Client: The target is a CENP-V/GFA domain-containing protein.

Its sequence is: MIHRGSCLCGGVRYEIAGALTDVLNCHCSMCRKLHAAAFRTRAKVRTADWKTLCGEHLLSFYESSPGEWKSFCSVCGSSLFTRFDADPQVLGFPLGTLDTDPQVSASRHVFVASKAPWFTITDALPRHETY

The starting minibinder is: SREIRDMIRRLRRVIRILRRLKRNAGGGNGREDIQHVIINIRQALEAFHELIEEDARRHGGRSRNYHEYLRALEELRREFKEAAQ

Folding the sequences together gives this model.
């Protein structure tokens, strides 16, 4: 299955030709600030399965935690893939930039110790204080 | 193999980063940073084990290099455990 996504302005477009793994909702304070949201739903994918189709020159990077680099569109700010210094063969990415239905959903909540106080988890998914 | 030696160097580097973060946490604010680094090292150690097994399969089975690589993995696991405490 090929997944397709894009940033808000459409300047960065990508394809993923591979499985999405480890799909979860992350409530950490960094995710809440980076996405201006209660949590981030993200998957992991092999770096080799990711292809930036256009707009690579628009990508900027921010080290959100030591060794963890968030890419984003320099024009519209949309968060795209996350690069890991410890394991460059894996990328993370937020599902919110997908244009196609990945047919997967989060299996758990992580970093619930940092959950936004104004948000209530109402599903029955497992909750982990950190990971 | 070159992939395996590269992984060893990379893991040692990030474990050193974890040690530095732990030393600075007493005067700093990096609780989530420490947890993110710990999680990422754990995943990298799993990936390293899989890389060792794949290397063995490419060479027709387990060799002297295979056991050397497993010893390196166990040493890295020990270093990680000490750094994470």
């Amino acid at each position: 299955m090929i997944h397709r996504g894009s940033c808000l302005c459409g300047g960065v477009r990508y394809e993923i030709a591979g499985a999405l793994t480890d799909v979860l909702n992350c409530h950490c304070s960094m995710c809440r600030k980076l996405h201006a949201a209660a949590f981030r739903t993200r998957a992991k994918v092999r770096t080799a399965d990711w292809k930036t189709l256009c707009g690579e020159h628009l990508l900027s990077f921010y080290e959100s935690s030591p060794g963890e680099w968030k890419s984003f569109c320099s024009v519209c700010g949309s968060s795209l893939f996350t690069r890991f210094d410890a394991d460059p063969q894996v990328l993370g990415f937020p599902l919110g930039t997908l244009d196609t239905d990945p047919q997967v959903s989060a299996s758990r909540h992580v970093f619930v110790a940092s959950k936004a106080p104004w948000f209530t988890i109402t599903d029955a998914l497992p909750r982990h204080e950190t990971y | 193999s070159r992939e395996i030696r590269d992984m060893i160097r990379r893991l040692r580097r990030v474990i050193r980063i974890l040690r530095r973060l732990k030393r600075n946490a007493g005067g700093g604010n990096g609780r989530e940073d420490i947890q993110h680094v710990i999680i990422n090292i754990r995943q990298a150690l799993e990936a390293f084990h899989e890389l060792i097994e794949e290397d063995a399969r490419r060479h027709g089975g387990r060799s002297r290099n295979y056991h050397e690589y497993l010893r390196a993995l166990e040493e890295l696991r020990r270093e990680f455990k000490e750094a994470a405490q």

Consultant: Every structure and binding verdict here is predicted by computation, not measured.

Client: How does A47D in the binder look for binding?

Consultant: Very promising: predicted binding improves greatly. Ala47, on the second helix, only grazes target Asp87, whereas Asp47 rests against it. Like charges should repel, so that contact doesn't explain the gain. Shifts elsewhere may contribute: binder Met7 meets target Pro88, binder Ala44 meets Asp87, and binder Arg10 hydrogen-bonds to the backbone of target Asp85, although binder Gln43 loses its hydrogen bonds to target Lys44 and Tyr131. This mutant becomes the parent for further mutations.

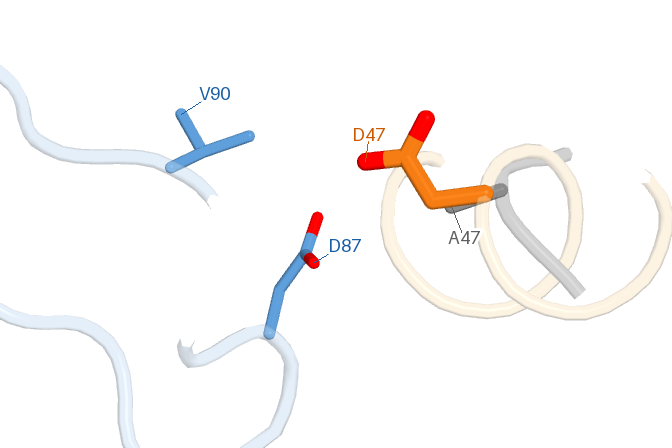
A47D near target Asp87 and Val90, with the old side chain gray, the new one orange and target residues blue. Throughout, dashed lines are the polar contacts of just the one model drawn; the discussion ignores those that don't recur across predictions.

Client: I need a binder at least as good as the parent. Does H36Q clear that bar?

Consultant: No, it is predicted to fall far short. His36, on the second helix, lies against target Phe111, and with glutamine there the binder has no reliable placement. The histidine ring may offer a fit that a flexible amide cannot.

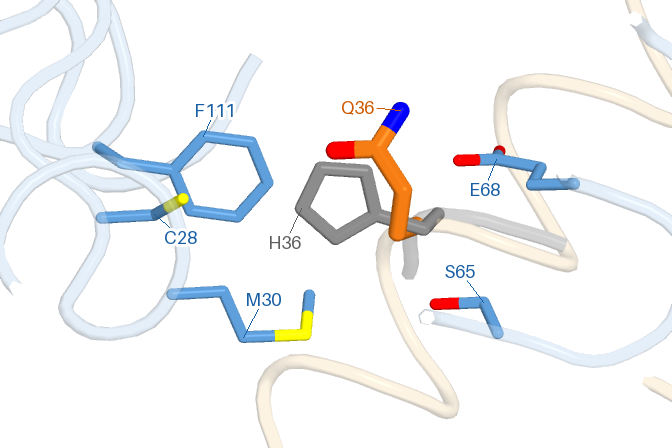
H36Q among target Cys28, Met30, Ser65, Glu68 and Phe111.

Client: Tell me whether Q35S leaves binding better or worse than the parent's.

Consultant: Neither; modelled binding is about equal. Binder Gln35 touches target Phe111 and Thr130, and the shorter serine keeps only Phe111. Reaching Thr130 apparently matters little. The parent keeps Gln35.

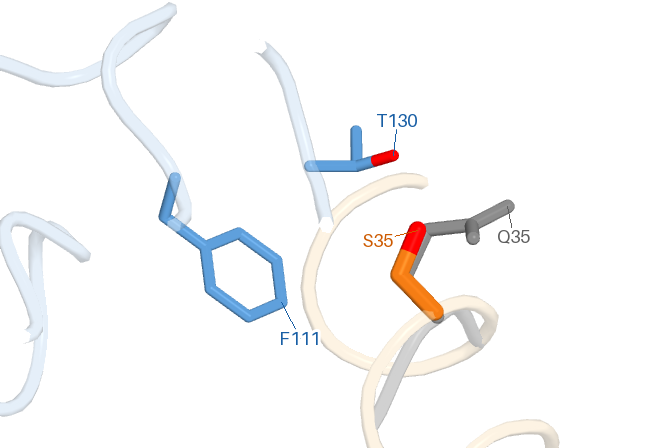
Q35S beside target Phe111 and Thr130.

Client: Is R10K/E32Q/D47Y harmful or helpful to the complex?

Consultant: Very harmful, by prediction. In the parent, Arg10 bonds to the backbone of target Asp85, and Asp47 touches target Asp87. Binder Glu32 nestles against target Cys28 and Ser29, hydrogen-bonding to target Ser114 and to both the backbone and side chain of Ser29. The mutant cannot be positioned with confidence, and no single mutation can be blamed.

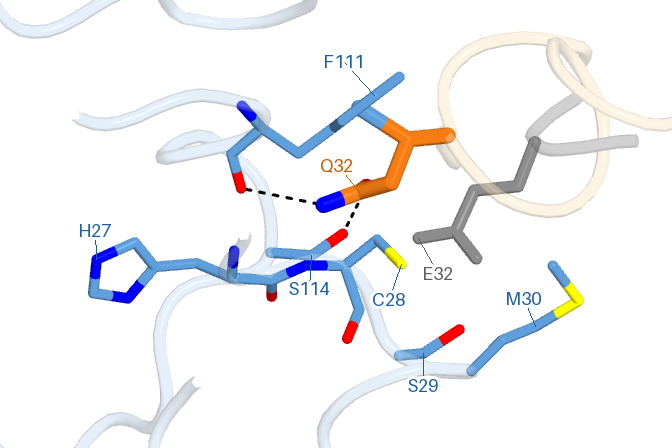
E32Q, from R10K/E32Q/D47Y, near target Cys28, Ser29 and Ser114.

Client: What is the outlook for E3K/E32D/A44V?

Consultant: Poor; computed binding deteriorates sharply. Binder Glu3 only brushes target Gln89, while binder Ala44 sits against target Ala86 and Asp87, where valine might crowd. Asp32 keeps the charge of Glu32 but is a carbon shorter, perhaps too short for the target's serines. With no dependable model of this complex, both ideas remain guesses.

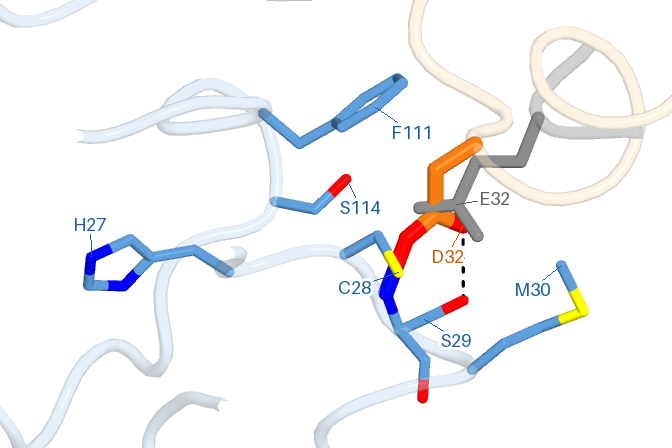
E32D, from E3K/E32D/A44V, near target Cys28, Ser29 and Ser114.

Client: Does E3S/N40I/L51S at least match the parent?

Consultant: No, expected binding is far weaker, and the binding position is uncertain. Binder Glu3 and Leu51 hardly reach target Gln89, but binder Asn40 hydrogen-bonds to target Glu68 and leans on target Phe84. An isoleucine side chain cannot make that bond, so N40I is the natural suspect, though no mutant isolates it.

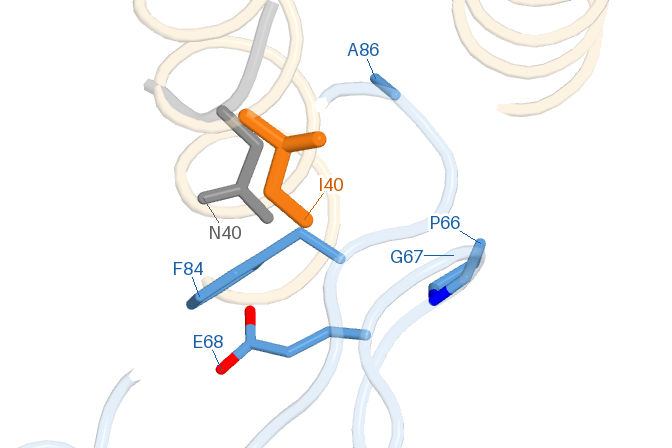
N40I, with the mutant overlaid on the parent's pose, near target Glu68 and Phe84.

Client: Does R10Q/E32L/Q43H bind better or worse than the parent?

Consultant: Much worse, in the prediction, with no convincing bound arrangement. Binder Gln43 is only marginally in touch with target Lys44 and Asp87. The other mutations look costlier: Leu32 has no polar group for the target's serines, and Gln10 may not reach the backbone of target Asp85. Their shares cannot be separated.

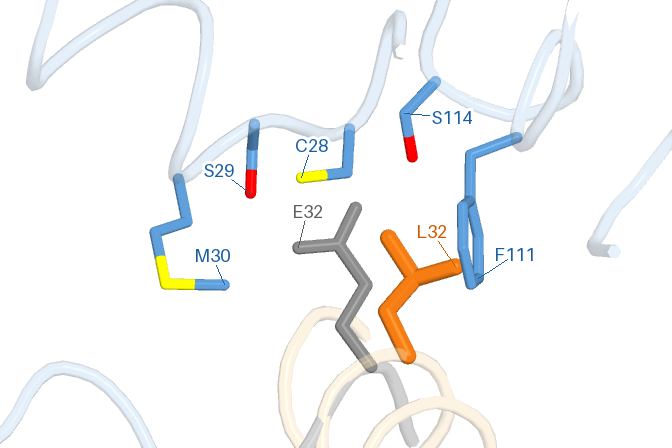
E32L, from R10Q/E32L/Q43H, near target Cys28, Ser29 and Ser114.

Client: Does R13H help or harm the complex?

Consultant: Neither; it is predicted to be roughly neutral. Arg13, on the first helix, just skims target Asp85, and histidine makes no lasting contact. There seems to be little to lose here, and the parent is unchanged.

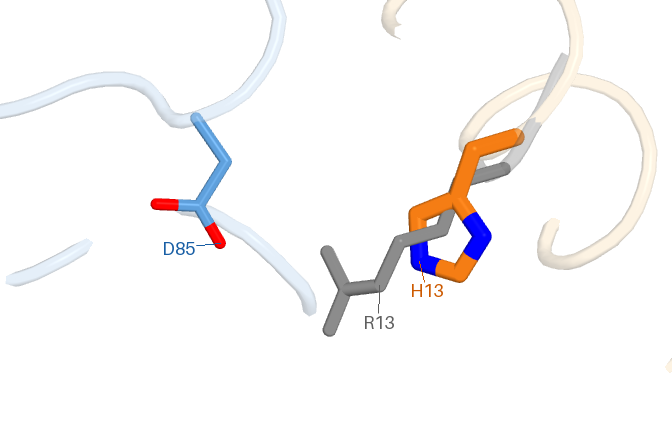
R13H near target Asp85.

Client: How does E32K look?

Consultant: Poor; modelled binding declines. Binder Lys32 still hydrogen-bonds to target Ser29, but loses the bonds to that residue's backbone and to target Ser114, along with the close fit against target Cys28. A carboxylate can accept hydrogen bonds from both hydroxyls and backbone NH groups, whereas lysine donates them, which probably makes it an incomplete substitute.

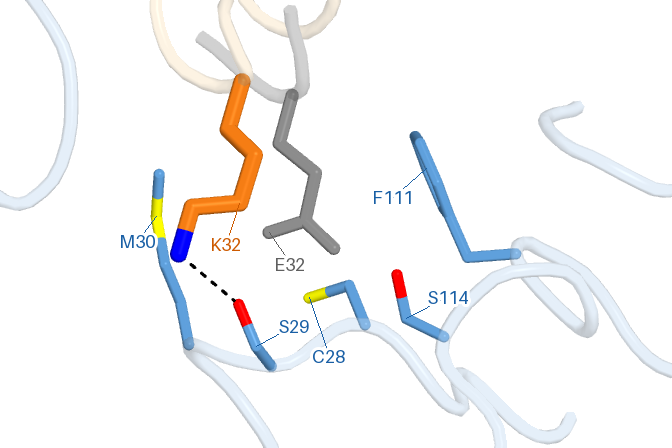
E32K beside target Cys28, Ser29 and Ser114.

Client: Is E32V at least as good as the parent?

Consultant: No, its predicted binding is far below the parent's, and no trustworthy placement emerges. Valine is short, branched and nonpolar, so it can replace none of the side-chain hydrogen bonds of binder Glu32. That may be why it fares worse than lysine, which retains a link to target Ser29.

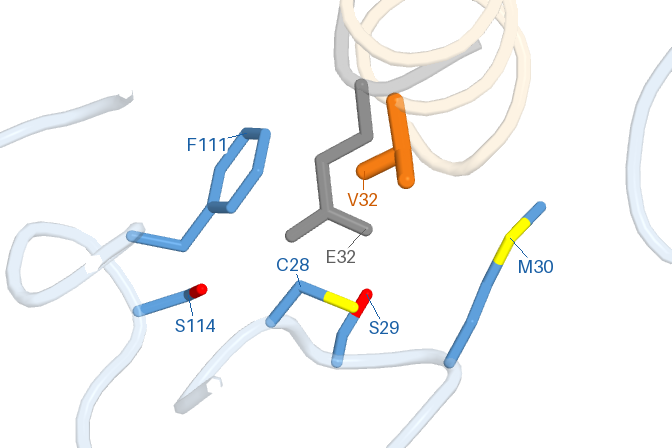
E32V beside target Cys28, Ser29 and Ser114.

Client: Tell me whether V14W/L21I/E32M strengthens or weakens binding.

Consultant: It greatly weakens computed binding. On the parent's first helix, Val14 meets target Ala86 and Leu21 meets target Pro66. The mutations alter the size or shape of both, while Met32 offers length without a carboxylate. Losing Glu32 could be enough, but the complex is too uncertain to apportion the damage.

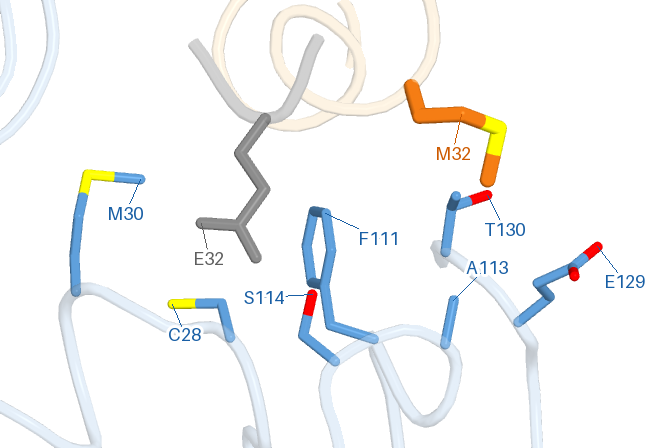
E32M, with the mutant overlaid on the parent's pose, near target Cys28, Met30, Phe111 and Ser114.

Client: Is E3T/V14Y/Q35V helpful or harmful?

Consultant: Strongly harmful, according to the prediction. Binder Thr3 loses a faint contact with target Gln89, and binder Val35 keeps target Phe111 but not Thr130. Binder Tyr14 still touches target Ala86 and adds Gly67. These contacts don't explain so large a drop. Tyrosine may be too bulky there, or valine, branched near the backbone, may suit the second helix poorly.

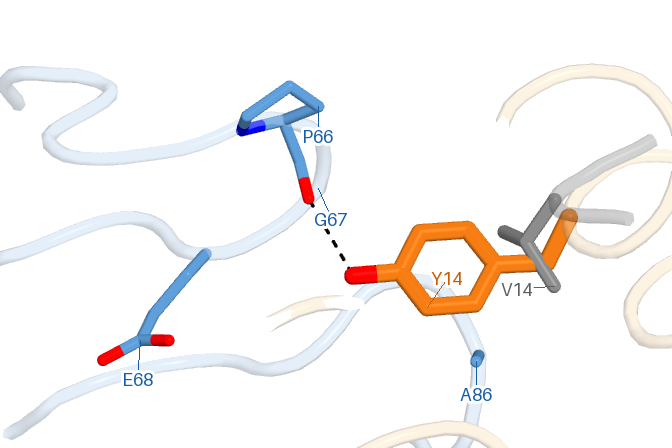
V14Y, from E3T/V14Y/Q35V, near target Pro66, Gly67, Glu68 and Ala86.

Client: How does binding look with H36L?

Consultant: Poor; it is expected to deteriorate severely. Yet binder Leu36 keeps the contact with target Phe111 and adds target Met30, so the contacts alone give no reason. Since glutamine also does badly, I infer that histidine's flat, polar ring supplies something that neither polarity nor hydrophobic bulk replaces.

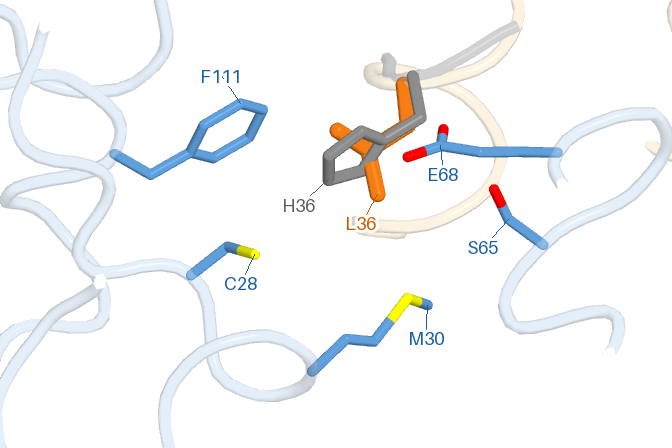
H36L among target Met30, Ser65, Glu68 and Phe111.

Client: Does E32Q on its own meet the parent's standard?

Consultant: No, it falls short in predicted binding. Binder Gln32 only grazes target Cys28, Ser29 and Met30, the hydrogen bonds are gone, and binder His36 loses its contact with target Phe111. Glutamine has nearly glutamate's shape, which suggests that the charged carboxylate matters. The loss is smaller than with R10K/E32Q/D47Y, so one or both of the other mutations probably added harm there.

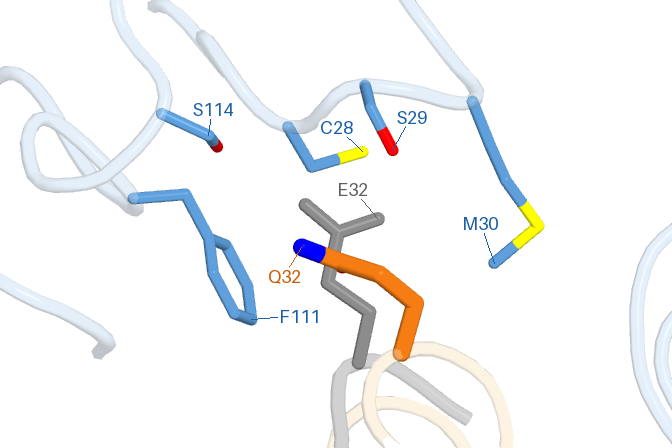
E32Q beside target Cys28, Ser29, Met30 and Phe111.

Client: Does N29R leave binding better or worse?

Consultant: Better, as modelled. Asn29, on the second helix, has no consistent partner, while the longer arginine hydrogen-bonds to the backbone of target Ser64. Binder Arg10 also gains contact with target Ala86. Arginine's reach plausibly extends the interface without sacrificing an existing contact. This mutant, carrying A47D/N29R, is now the parent.

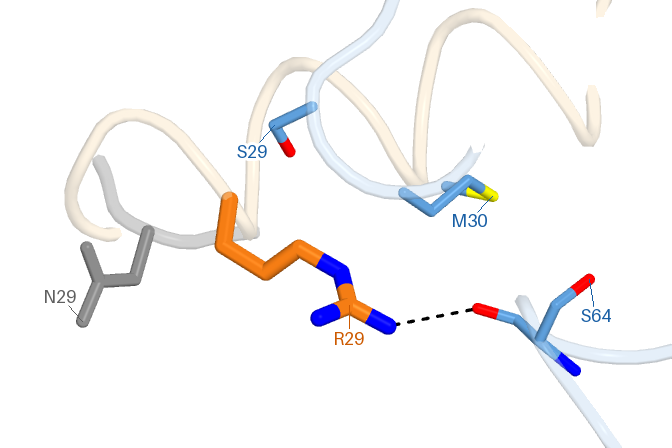
N29R near target Ser29, Met30 and Ser64.

Client: Is Q35Y harmful or helpful?

Consultant: Neither; the computed effect is about neutral. Binder Tyr35 touches target Phe111 and Thr130, just as glutamine does. With both a small serine and a large aromatic tolerated, this position seems undemanding about size. Gln35 stays.

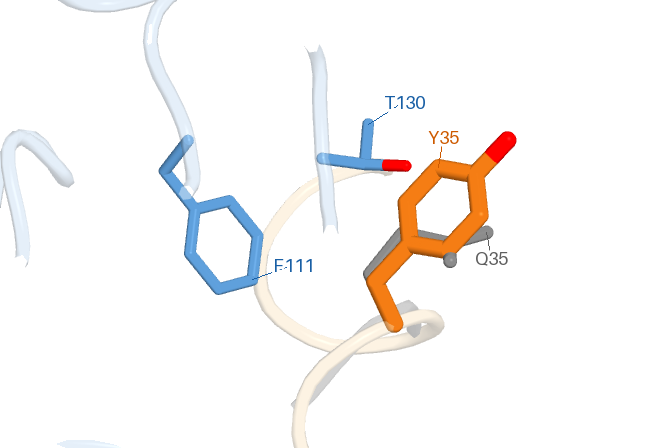
Q35Y beside target Phe111 and Thr130.

Client: How does M7K/V14Q/D47S look for binding?

Consultant: Unremarkable, with predicted binding essentially unchanged. Binder Met7 lies against target Asp87 and Pro88; Lys7 instead forms a salt bridge with Asp87 and a hydrogen bond to target Gln89. Binder Ser47 replaces the like-charge pairing with a hydrogen bond to Asp87. Binder Arg13 also gains a salt bridge to target Asp85, and binder Gln43 bonds to target Lys44 again.

Against that, binder Gln14 keeps target Ala86 but loses Asp85, and binder Arg10 loses Ala86. Polar groups must shed water to pair up, which may also offset the gains. None of these mutations is carried forward.

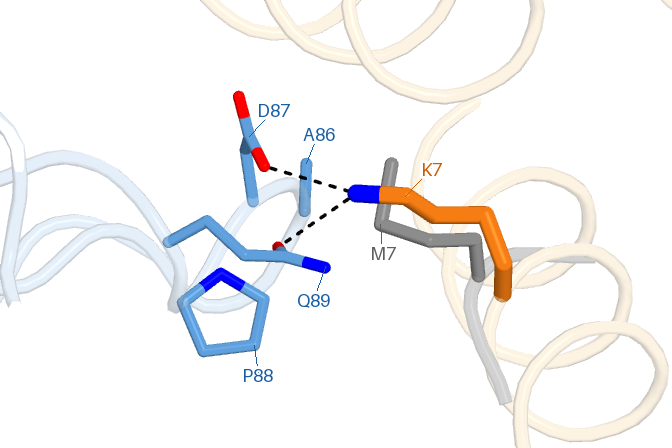
M7K, from M7K/V14Q/D47S, near target Asp87, Pro88 and Gln89.

Client: I still need to match the parent. Does L21I manage that?

Consultant: No, it is predicted to bind less well. Binder Leu21 rests on target Pro66, which isoleucine scarcely reaches, and binder Arg10 loses contact with target Ala86. The two side chains are the same size but branch differently, so shape seems to matter against the proline ring.

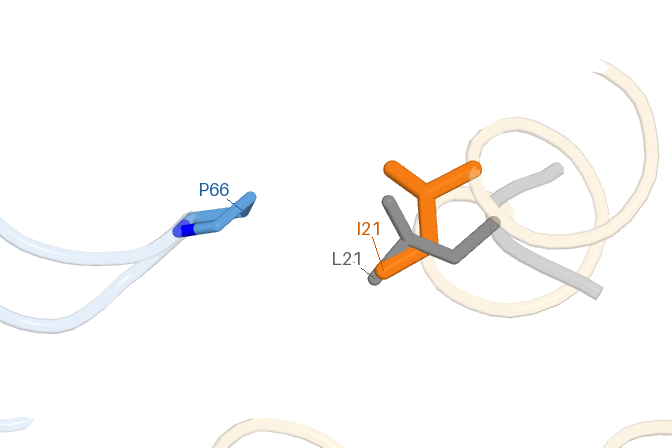
L21I beside target Pro66.

Client: Tell me whether M7R/I17A/D33Q binds better or worse than the parent.

Consultant: Better, by prediction. Binder Arg7 keeps target Pro88, gives up Asp87 and hydrogen-bonds to Gln89. Binder Gln33 trades aspartate's contact with target Pro66 for Met30 and Ser65, and bonds to the backbone of target Ser64. Binder Arg29 loses its own bond there and pairs with target Tyr62. Binder Ala17, like isoleucine, hardly meets Pro66. Nearby on the first helix, Leu11 gains target Ala86, while Arg10 shifts its packing from Ala86 to target Asp85. The new hydrogen bonds plausibly help, but the credit belongs to the three mutations together, and all are kept.

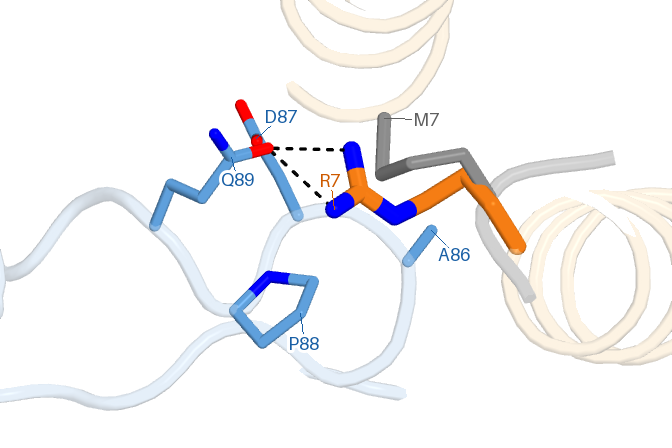
M7R, from M7R/I17A/D33Q, near target Asp87, Pro88 and Gln89.

Client: Which design is best overall?

Consultant: The one carrying M7R/I17A/N29R/D33Q/A47D. Its interface is confidently modelled, and it is predicted to bind far better than the start.

Its sequence is: SREIRDRIRRLRRVIRALRRLKRNAGGGRGREQIQHVIINIRQALEDFHELIEEDARRHGGRSRNYHEYLRALEELRREFKEAAQ

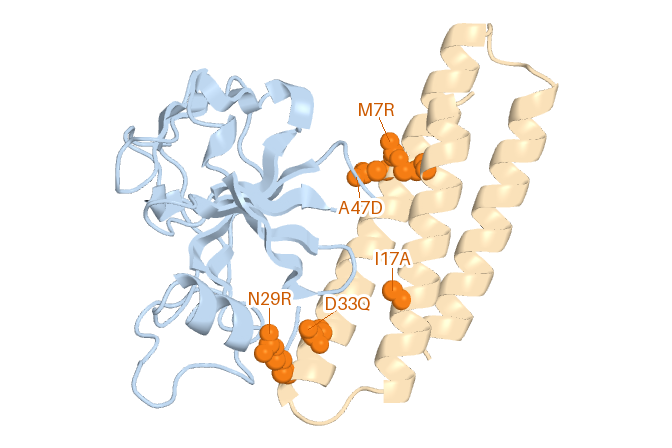
The whole final complex, with the target pale blue, the binder pale orange and side chains that differ from the start as orange spheres.

Client: What does this target want from a binder?

Consultant: The predictions most clearly favor two residues on the binder's second helix: Glu32, a long carboxylate for target Ser29 and Ser114, and His36, a polar ring against target Cys28, Met30 and Phe111. Asn40, bonded to target Glu68, also looks worth keeping, on weaker evidence. Nonpolar side chains fill out the interface, with binder Leu21 and Val37 on target Pro66, binder Ile39 on target Phe111 and Tyr131, and binder Val14 and Ala44 on target Ala86.

They also favor long hydrogen-bond donors on the binder: Arg29 near target Tyr62 and Ser64 and, as a set with Ala17, Gln33 by target Ser64 and Arg7 by target Gln89. At binder position 47 they strongly prefer aspartate to alanine, despite the neighboring negative charge. Positions 13 and 35 allow some freedom.

They argue against replacing binder Glu32 or His36, even with similar residues, and against isoleucine at 21. Large aromatics at 14, isoleucine at 40 and valine at 44 are suspect too, though each appears only alongside other mutations.